The target is a bacterial hemerythrin domain-containing protein.

Target sequence: MKRERYLRDLSSEHHQALGLAREISTRVAEAVNFPALCDRVRSVFTTELTPHFVFEEQVILPELARLGESELVARTLKEHRQLRELVARLDENSALDEFAQLLKAHVRFEERTLFAVCQERFDAQAIAAIEKRSTQN

Starting nanobody, numbered sequentially along the chain: QVQLQESGGGLVQAGGSLRLSCAVSGITFSDYAMYWYRQAPGKQRELVAIIYTFGGTFYADSAKGRFTISRDNTKNTVYLQMDNLKPEDTAVYYCNARGYGGNYWGQGTQVTVSS

Structure prediction before any mutation:
Amino acid sequence: MKRERYLRDLSSEHHQALGLAREISTRVAEAVNFPALCDRVRSVFTTELTPHFVFEEQVILPELARLGESELVARTLKEHRQLRELVARLDENSALDEFAQLLKAHVRFEERTLFAVCQERFDAQAIAAIEKRSTQN
Amino acid sequence: QVQLQESGGGLVQAGGSLRLSCAVSGITFSDYAMYWYRQAPGKQRELVAIIYTFGGTFYADSAKGRFTISRDNTKNTVYLQMDNLKPEDTAVYYCNARGYGGNYWGQGTQVTVSS
Repeated sequence: MKRERYLRDLSSEHHQALGLAREISTRVAEAVNFPALCDRVRSVFTTELTPHFVFEEQVILPELARLGESELVARTLKEHRQLRELVARLDENSALDEFAQLLKAHVRFEERTLFAVCQERFDAQAIAAIEKRSTQN
Repeated sequence: QVQLQESGGGLVQAGGSLRLSCAVSGITFSDYAMYWYRQAPGKQRELVAIIYTFGGTFYADSAKGRFTISRDNTKNTVYLQMDNLKPEDTAVYYCNARGYGGNYWGQGTQVTVSS
């Protein structure tokens, strides 16, 4: 299935996020440089994942909510919150592994379920609203 | 071989304006979303603005109403117009390109806003 243009940038960011999840899982299995890995994950989360989550929360999810997809919206917000909570405690025992597992599952949910529903349900009005919000200047 | 080169930084008085540019080579520029980040000394790097491949934009709260991101796909360049600059805008500004082919960063350009 070809990804619609308004979702394509988000899908490319998902590809990068899967790379991070693989890196975390590998480094945790090696049990080496744990503090450095935590610092790297915090950095990527702040600079790359947070903007991704904010765009979804401010642009994509409101349109899904308007269309009555409240369960998908609630799940997305819950998983974003869980990832934020895990990042806040990466120094704790299994938090890095939990973060990697949840990040991978979350990306799969968005690609396979959330974005598929977007492509099925968004009409020209919804897409125009997304594009208008994204081009505020 | 991918190269992102920022320019246009410098010293400016509070209330002034600067226009940053980031020239990109070694990728198909139109396939990449472009980002501006900044990092002040002792602080974490933070998002300033995004311009997506479809032309849509997003601004951090600190940038809304003062900064404008734009891109010229014929020149492989992204811009950040910064108006009404404040001392708290002082930072190194980085451009970043993200797409399926990779995630690439420039080396940054210093912006210093004096009071």

All structures and outcomes here are predictions from a model, and none has been checked by experiment.

## Round 1: Positions 53, 59 and 100

What does Thr53Met + Tyr59Ser + Tyr100Glu, spanning the binder's CDR2 and CDR3 loops, do to the starting design?

Result: It ranks far lower, and the start remains the incumbent. The variant cannot be placed reliably on the target. Originally, Thr53 hydrogen-bonds to target Asp9, Tyr59 rests against target Asn137, and Tyr100 covers target Ser11, Ser12 and His15. Losing the threonine hydroxyl or either ring could be responsible.

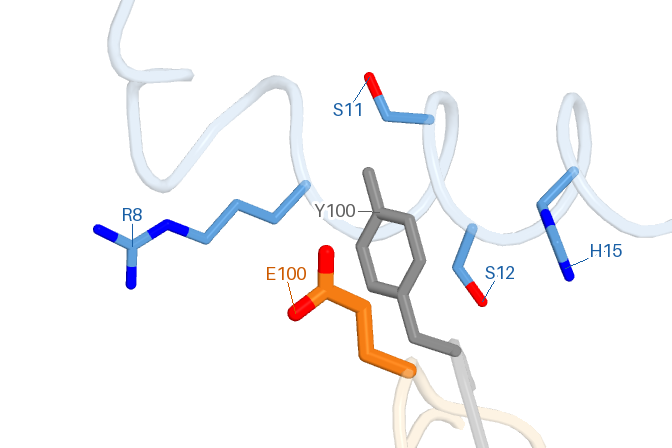
Tyr100Glu beside target Arg8, Ser11, Ser12 and His15, with the old side chain gray, the new one orange and target residues blue. The close-ups each come from a single predicted structure, whose polar contacts are dashed; the text follows the consensus of the predictions, so the two can differ.

## Round 2: Positions 54, 100 and 103

How does Phe54Glu + Tyr100His + Asn103His fare?

Result: These replacements are expected to hurt badly and are dropped. No dependable complex emerges. In CDR2, Phe54 lies against target Arg5, Tyr6 and Ser134, where a charged glutamate may be costly to bury. Histidine also offers less surface than Tyr100, while Asn103 only grazes target Gln16 to begin with.

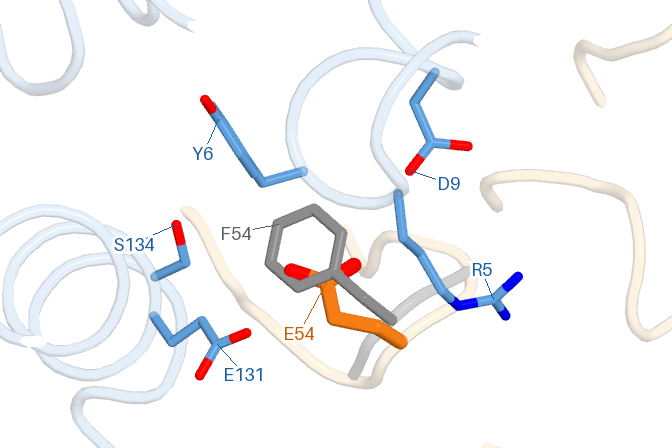
Phe54Glu overlaid on the earlier pose, near target Arg5, Tyr6 and Ser134.

## Round 3: Positions 58, 99 and 103

What follows from Phe58Leu in CDR2 and Gly99Asp + Asn103Arg in CDR3?

Result: The variant ranks higher and becomes the incumbent. Where Phe58 meets target Val54, leucine also reaches target Pro51, Phe55, Thr135 and Asn137. The other two positions had hardly any contact. Now Asp99 forms a salt bridge with target Arg8 and a backbone hydrogen bond to target Ser12, while Arg103 pairs with target Glu48 and hydrogen-bonds to target Gln16. Complementary charges plausibly contribute, but no single replacement can take the credit.

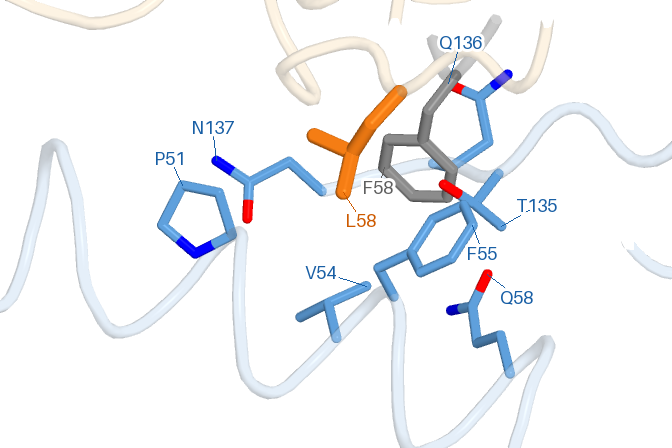
Phe58Leu among target Pro51, Val54, Phe55, Thr135 and Asn137.

## Round 4: Positions 54, 58 and 100

How does Phe54Pro + Leu58Ala + Tyr100Phe compare with the new incumbent?

Result: It falls far lower and is discarded, with no trustworthy placement. Proline removes the ring lying against target Arg5, Tyr6, Phe55 and Glu131, and alanine shortens the side chain at target Pro51 and Val54. Phe100 lacks the hydroxyl that bonds to the backbone of target Ser11. Any of these losses may matter.

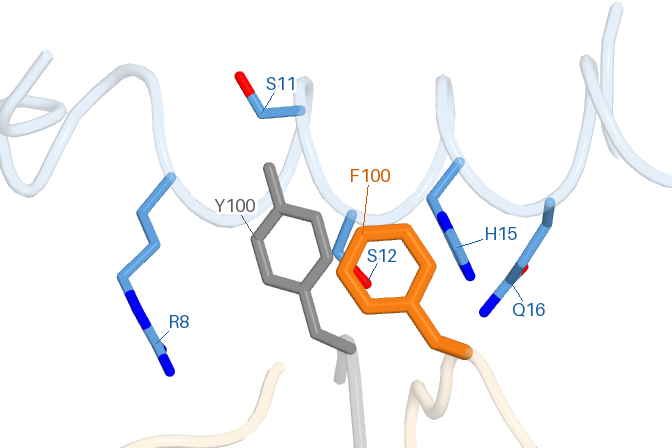
Tyr100Phe overlaid on the earlier pose, near target Ser11, Ser12 and His15.

## Round 5: Positions 58 and 99

What is the effect of Leu58Phe + Asp99Lys?

Result: The pair is expected to hurt, so the incumbent stays. Phe58 keeps target Pro51 and Val54 but loses Phe55, Thr135 and Asn137. Lys99 retains the backbone bond to target Ser12 but gives up the salt bridge, bringing a like charge toward target Arg8. Nearby, binder Thr57 shifts its backbone pairing from target Thr135 to Ser134. The charge reversal is a plausible cause, though it is not isolated.

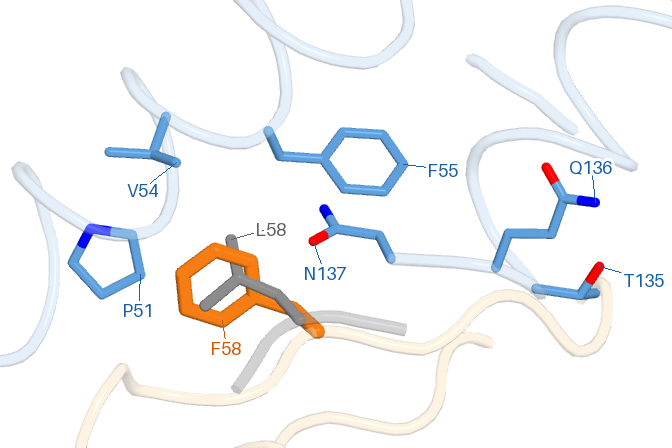
Leu58Phe beside target Pro51, Val54, Phe55 and Thr135.

## Round 6: Positions 52, 57 and 58

What happens with Tyr52Met + Thr57His + Leu58Ser, all in CDR2?

Result: The design ranks much lower and is set aside. Its position on the target is uncertain. In the incumbent, Tyr52 touches target Asp9 and Phe55 and hydrogen-bonds to target Glu13, while the Thr57 side chain bonds to target Ser134. Both hydroxyls disappear, and a small polar serine probably suits the hydrophobic patch around target Val54 poorly.

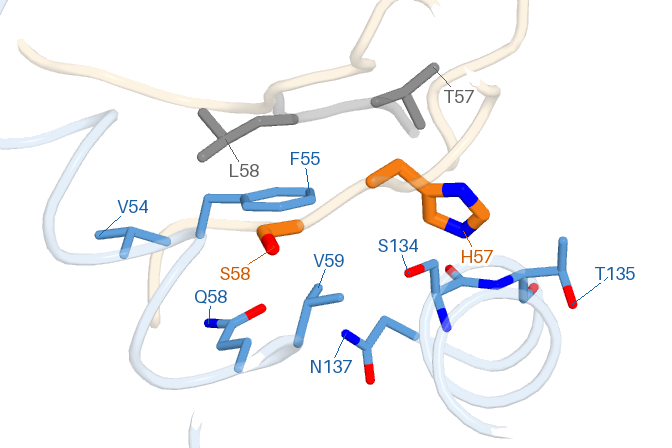
Leu58Ser + Thr57His near target Val54, Phe55, Ser134 and Thr135.

## Round 7: Positions 35, 54 and 103

Where does Tyr35Arg + Phe54Glu + Arg103Leu, one replacement in each CDR, leave the design?

Result: It ranks far below the incumbent and is not kept. The model finds no convincing arrangement. Tyr35, which hydrogen-bonds to target Glu13, gives way to a flexible, charged chain, and leucine cannot reproduce the polar links from Arg103 to target Gln16 and Glu48. Glu54 again accompanies a steep drop, though never on its own.

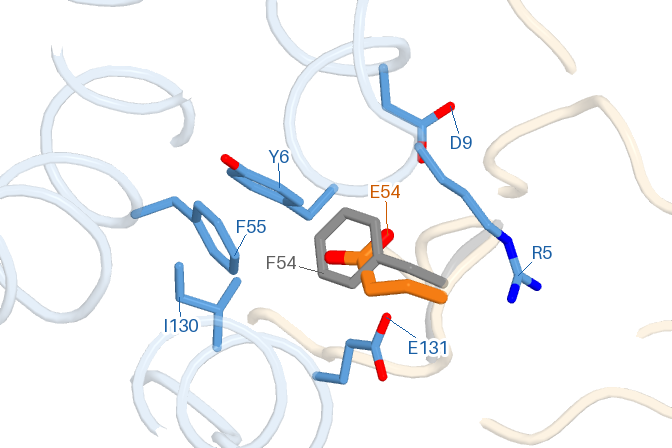
Phe54Glu overlaid on the earlier pose, near target Arg5, Tyr6, Phe55 and Glu131.

## Round 8: Positions 53 and 56

What does Thr53Lys + Gly56Glu do in CDR2?

Result: A large setback is expected, and the incumbent stands. The complex is left unresolved. Thr53 sits against target Asp9, hydrogen-bonding through both backbone and side chain; lysine has a complementary charge but may be too long for that geometry. Gly56 merely brushes target Glu131 and Arg133, so glutamate adds bulk near both kinds of charge.

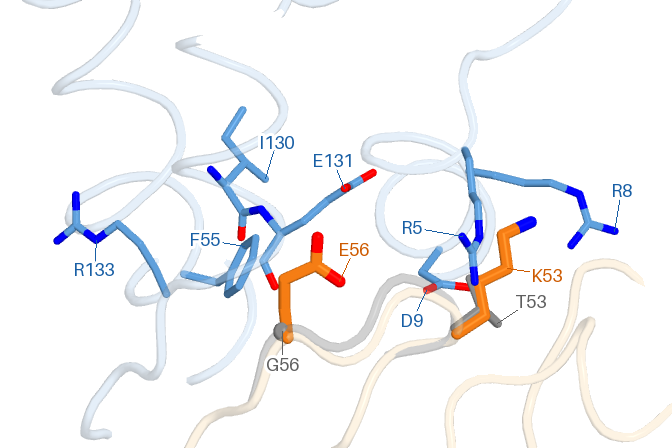
Thr53Lys + Gly56Glu overlaid on the earlier pose, near target Asp9, Glu131 and Arg133.

## Round 9: Positions 98 and 99

How does the CDR3 charge swap Arg98Asp + Asp99Arg turn out?

Result: The swap is expected to hurt greatly and is not carried forward. No reliable binding mode is predicted. The incumbent pairs Arg98 with target Glu48 and Asp99 with target Arg8. Swapping preserves net charge but would set like against like at both sites, suggesting that charge placement matters.

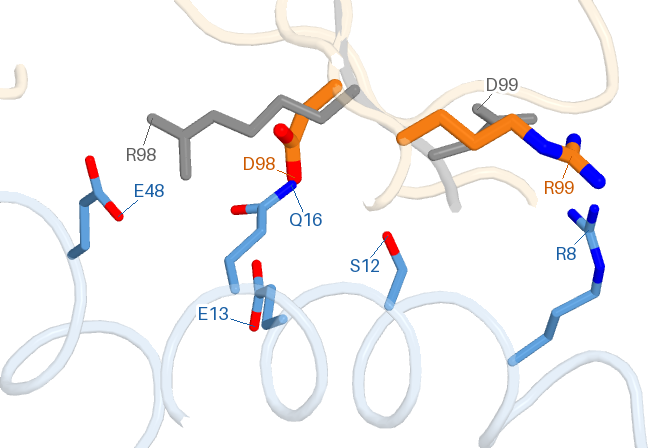
Arg98Asp + Asp99Arg overlaid on the earlier pose, near target Arg8 and Glu48.

## Round 10: Positions 52 and 57

What comes of Tyr52Glu + Thr57Ser?

Result: This pair ranks far lower, cannot be positioned with confidence, and is dropped. Serine keeps a hydroxyl that could still reach target Ser134. Glutamate is the likelier problem, since it trades the Tyr52 ring for a negative charge beside target Asp9 and Glu13.

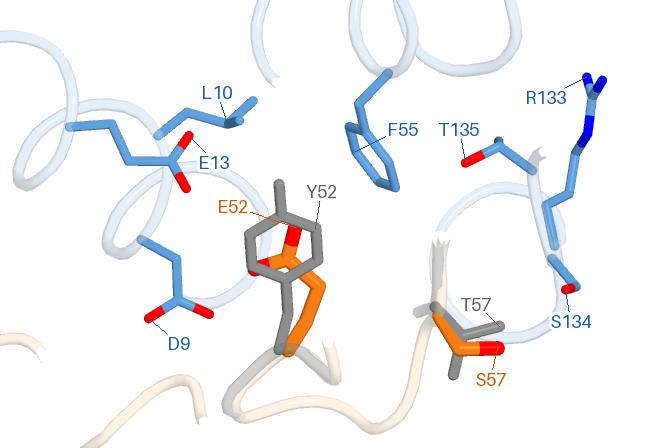
Tyr52Glu + Thr57Ser overlaid on the earlier pose, near target Asp9, Glu13 and Ser134.

## Round 11: Positions 53 and 100

How does the design respond to Thr53Gln + Tyr100Ile?

Result: Its rank drops sharply, leaving the incumbent in place. The prediction settles on no credible complex. Glutamine can hydrogen-bond, but may overshoot the short link from Thr53 to target Asp9. Isoleucine has neither the flat ring nor the hydroxyl that Tyr100 presents to target Ser11, Ser12 and His15.

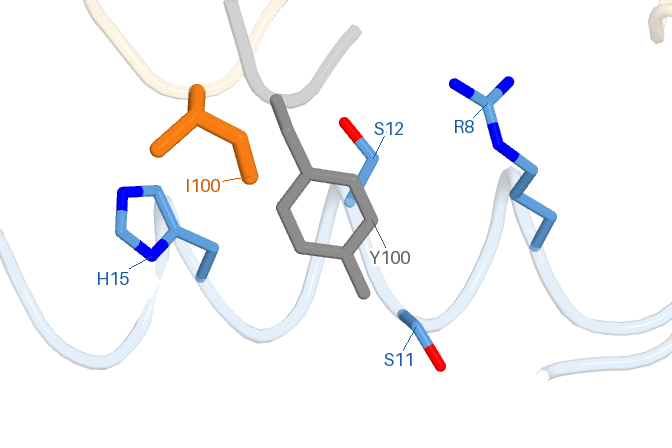
Tyr100Ile overlaid on the earlier pose, near target Ser11, Ser12 and His15.

## Round 12: Positions 33, 52 and 59

What about Ala33Ser in CDR1 with Tyr52Lys + Tyr59Val in CDR2?

Result: Together they are expected to hurt severely and are discarded. The placement is again uncertain. Ala33 and Tyr52 both touch target Asp9, and although lysine suits that acidic area in charge, it lacks the ring that meets target Phe55. Tyr59 bonds to target Thr135 and Asn137 through its backbone, which valine could in principle preserve.

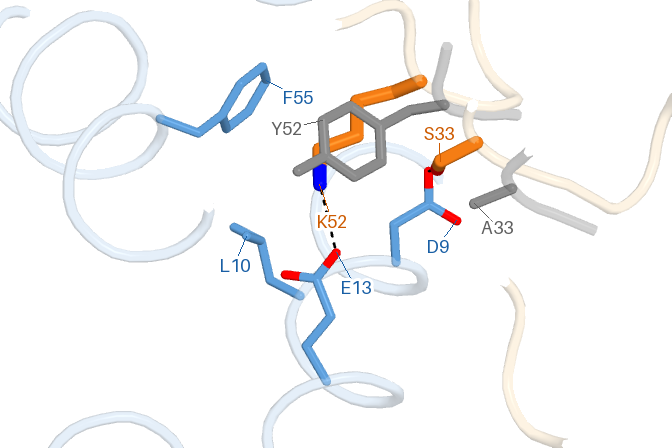
Tyr52Lys + Ala33Ser near target Asp9, Glu13 and Phe55.

## Round 13: Positions 35 and 58

What changes with Tyr35Trp + Leu58Phe?

Result: The pair is expected to help and becomes the incumbent. Position 35, in CDR1, exchanges its hydrogen bond to target Glu13 for a broad ring against target Glu48 and Pro51. Phe58 keeps the leucine's contacts except target Phe55, and adds target Gln136. Binder Ile50 also meets target Pro51, though binder Tyr37 loses its bond to the backbone of target Thr47. Leu58Phe also appeared in the lower-ranked round 5, so its value may depend on the accompanying replacement.

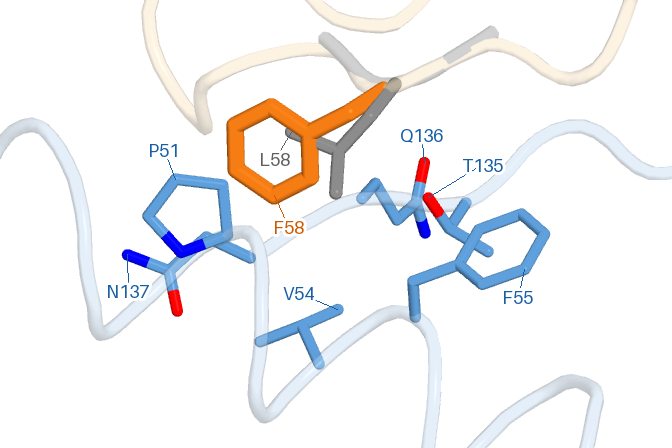
Leu58Phe among target Pro51, Val54, Thr135, Gln136 and Asn137.

## Round 14: Positions 98 and 100

How does Arg98Ile + Tyr100Leu in CDR3 compare?

Result: It ranks far lower and is not kept, yielding no dependable complex. Isoleucine cannot form the salt bridge from Arg98 to target Glu48, and leucine cannot make the Tyr100 side-chain bonds to the backbone of target Ser11 and Ser12. Purely hydrophobic side chains seem ill suited to this polar surface.

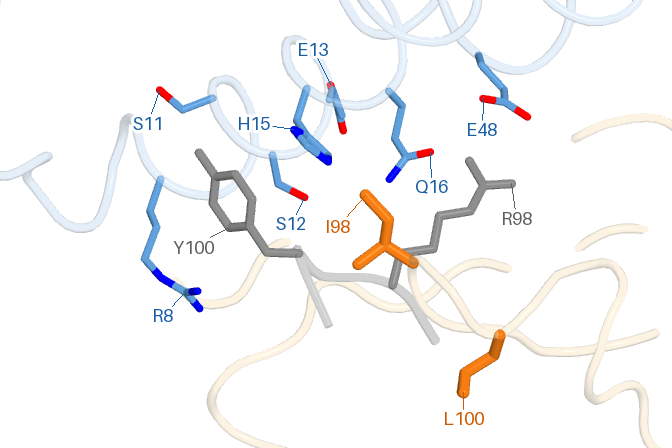
Tyr100Leu + Arg98Ile overlaid on the earlier pose, near target Ser11, Ser12 and Glu48.

## Round 15: Positions 56 and 99

What does Gly56Phe + Asp99Gly bring?

Result: The variant ranks higher and takes over as incumbent. Where Gly56 made little contact, phenylalanine lies against target Val54, Phe55 and Asn137, and its backbone bonds to target Ser134. Asp99 had already lost its salt bridge in the previous incumbent and, like the glycine, only skims target Ser12. The binder shifts: Trp35 moves from target Pro51 toward Thr47, and Tyr52 regains its bond to target Glu13. Added hydrophobic contact is a likely, though unisolated, explanation.

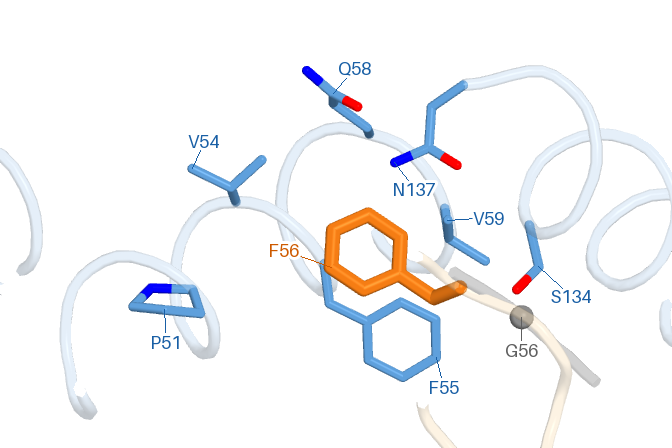
Gly56Phe beside target Val54, Phe55, Ser134 and Asn137.

## Round 16: Positions 52 and 55

What is the outcome of Tyr52Trp + Gly55Gln in CDR2?

Result: The ranking is essentially unchanged, so the incumbent stays. Like tyrosine, Trp52 touches target Asp9 and Phe55 and hydrogen-bonds to target Glu13; it also reaches target Pro51. Binder position 55 remains peripheral, scarcely meeting target Ser134 and Thr135. Binder Phe54 and Phe56 gain contacts while Trp35 loses target Thr47, perhaps evening things out.

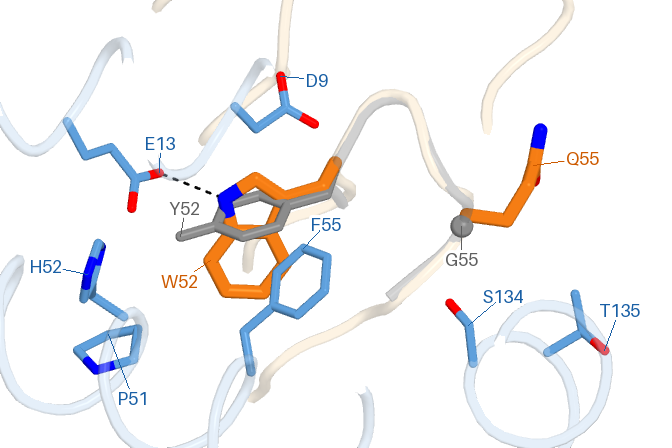
Tyr52Trp + Gly55Gln near target Asp9, Glu13, Pro51, Phe55 and Ser134.

## Round 17: Positions 54 and 56

How does Phe54Leu + Phe56Gly fare?

Result: It is expected to hurt substantially and is dropped. Leu54 keeps target Arg5 and Tyr6 but loses Ile130, Glu131 and Ser134. Gly56 gives up the ring's contacts with target Val54, Phe55 and Asn137, and binder Tyr52 loses its bond to target Glu13. The two rings together appear to hold CDR2 in place.

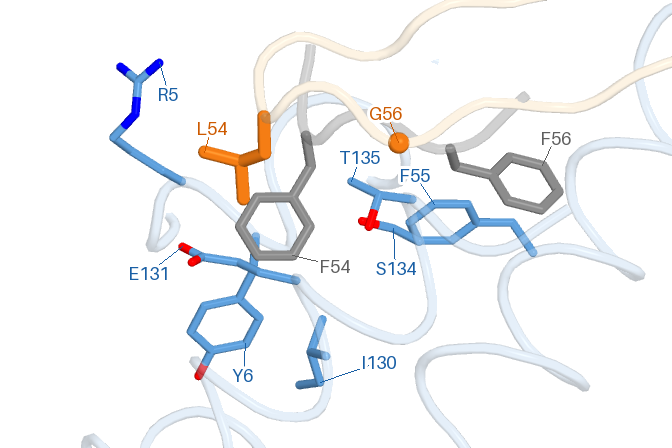
Phe54Leu + Phe56Gly near target Arg5, Tyr6, Phe55, Ile130 and Ser134.

## What the target favors

The best design comes from round 15. It ranks far higher than the start, has a confidently predicted interface, and differs by Tyr35Trp + Gly56Phe + Asn103Arg.

Final sequence: QVQLQESGGGLVQAGGSLRLSCAVSGITFSDYAMWWYRQAPGKQRELVAIIYTFGFTFYADSAKGRFTISRDNTKNTVYLQMDNLKPEDTAVYYCNARGYGGRYWGQGTQVTVSS

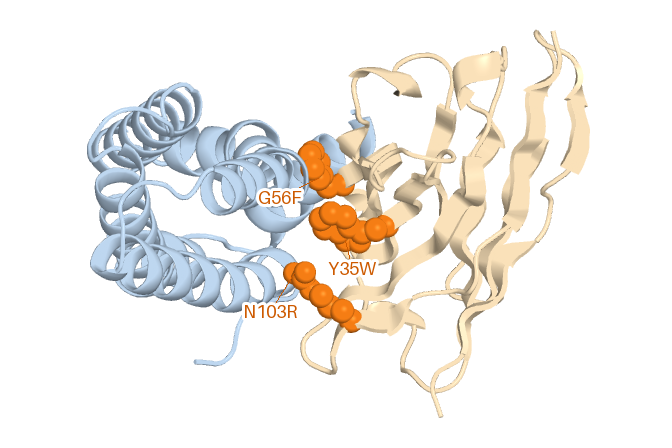
The final complex, with the target pale blue, the binder pale orange and side chains that differ from the start as orange spheres.

The predictions favor an aromatic CDR2. Binder Phe54 spans target Arg5, Tyr6, Ile130 and Glu131, while Phe56 and Phe58 cover the patch around target Pro51, Val54 and Phe55; leucine also serves at 58. Position 52 suits a ring that can donate a hydrogen bond to target Glu13, either tyrosine or tryptophan. Short, polar Thr53 and Thr57 bond to target Asp9 and Asn137, respectively.

Outside CDR2, the predictions favor Trp35 against target Thr47 and Glu48, positive Arg98 and Arg103 paired with target Glu48, and Tyr100 over target Ser11 and Ser12. Glycine suffices at binder position 99.

Among binder replacements, they disfavor losing the rings at 52, 54 or 100, lengthening 53, shrinking 58 to alanine or serine, and placing like charges opposite target Arg8 or Glu48. Every variant combines replacements, so these individual preferences remain inferences.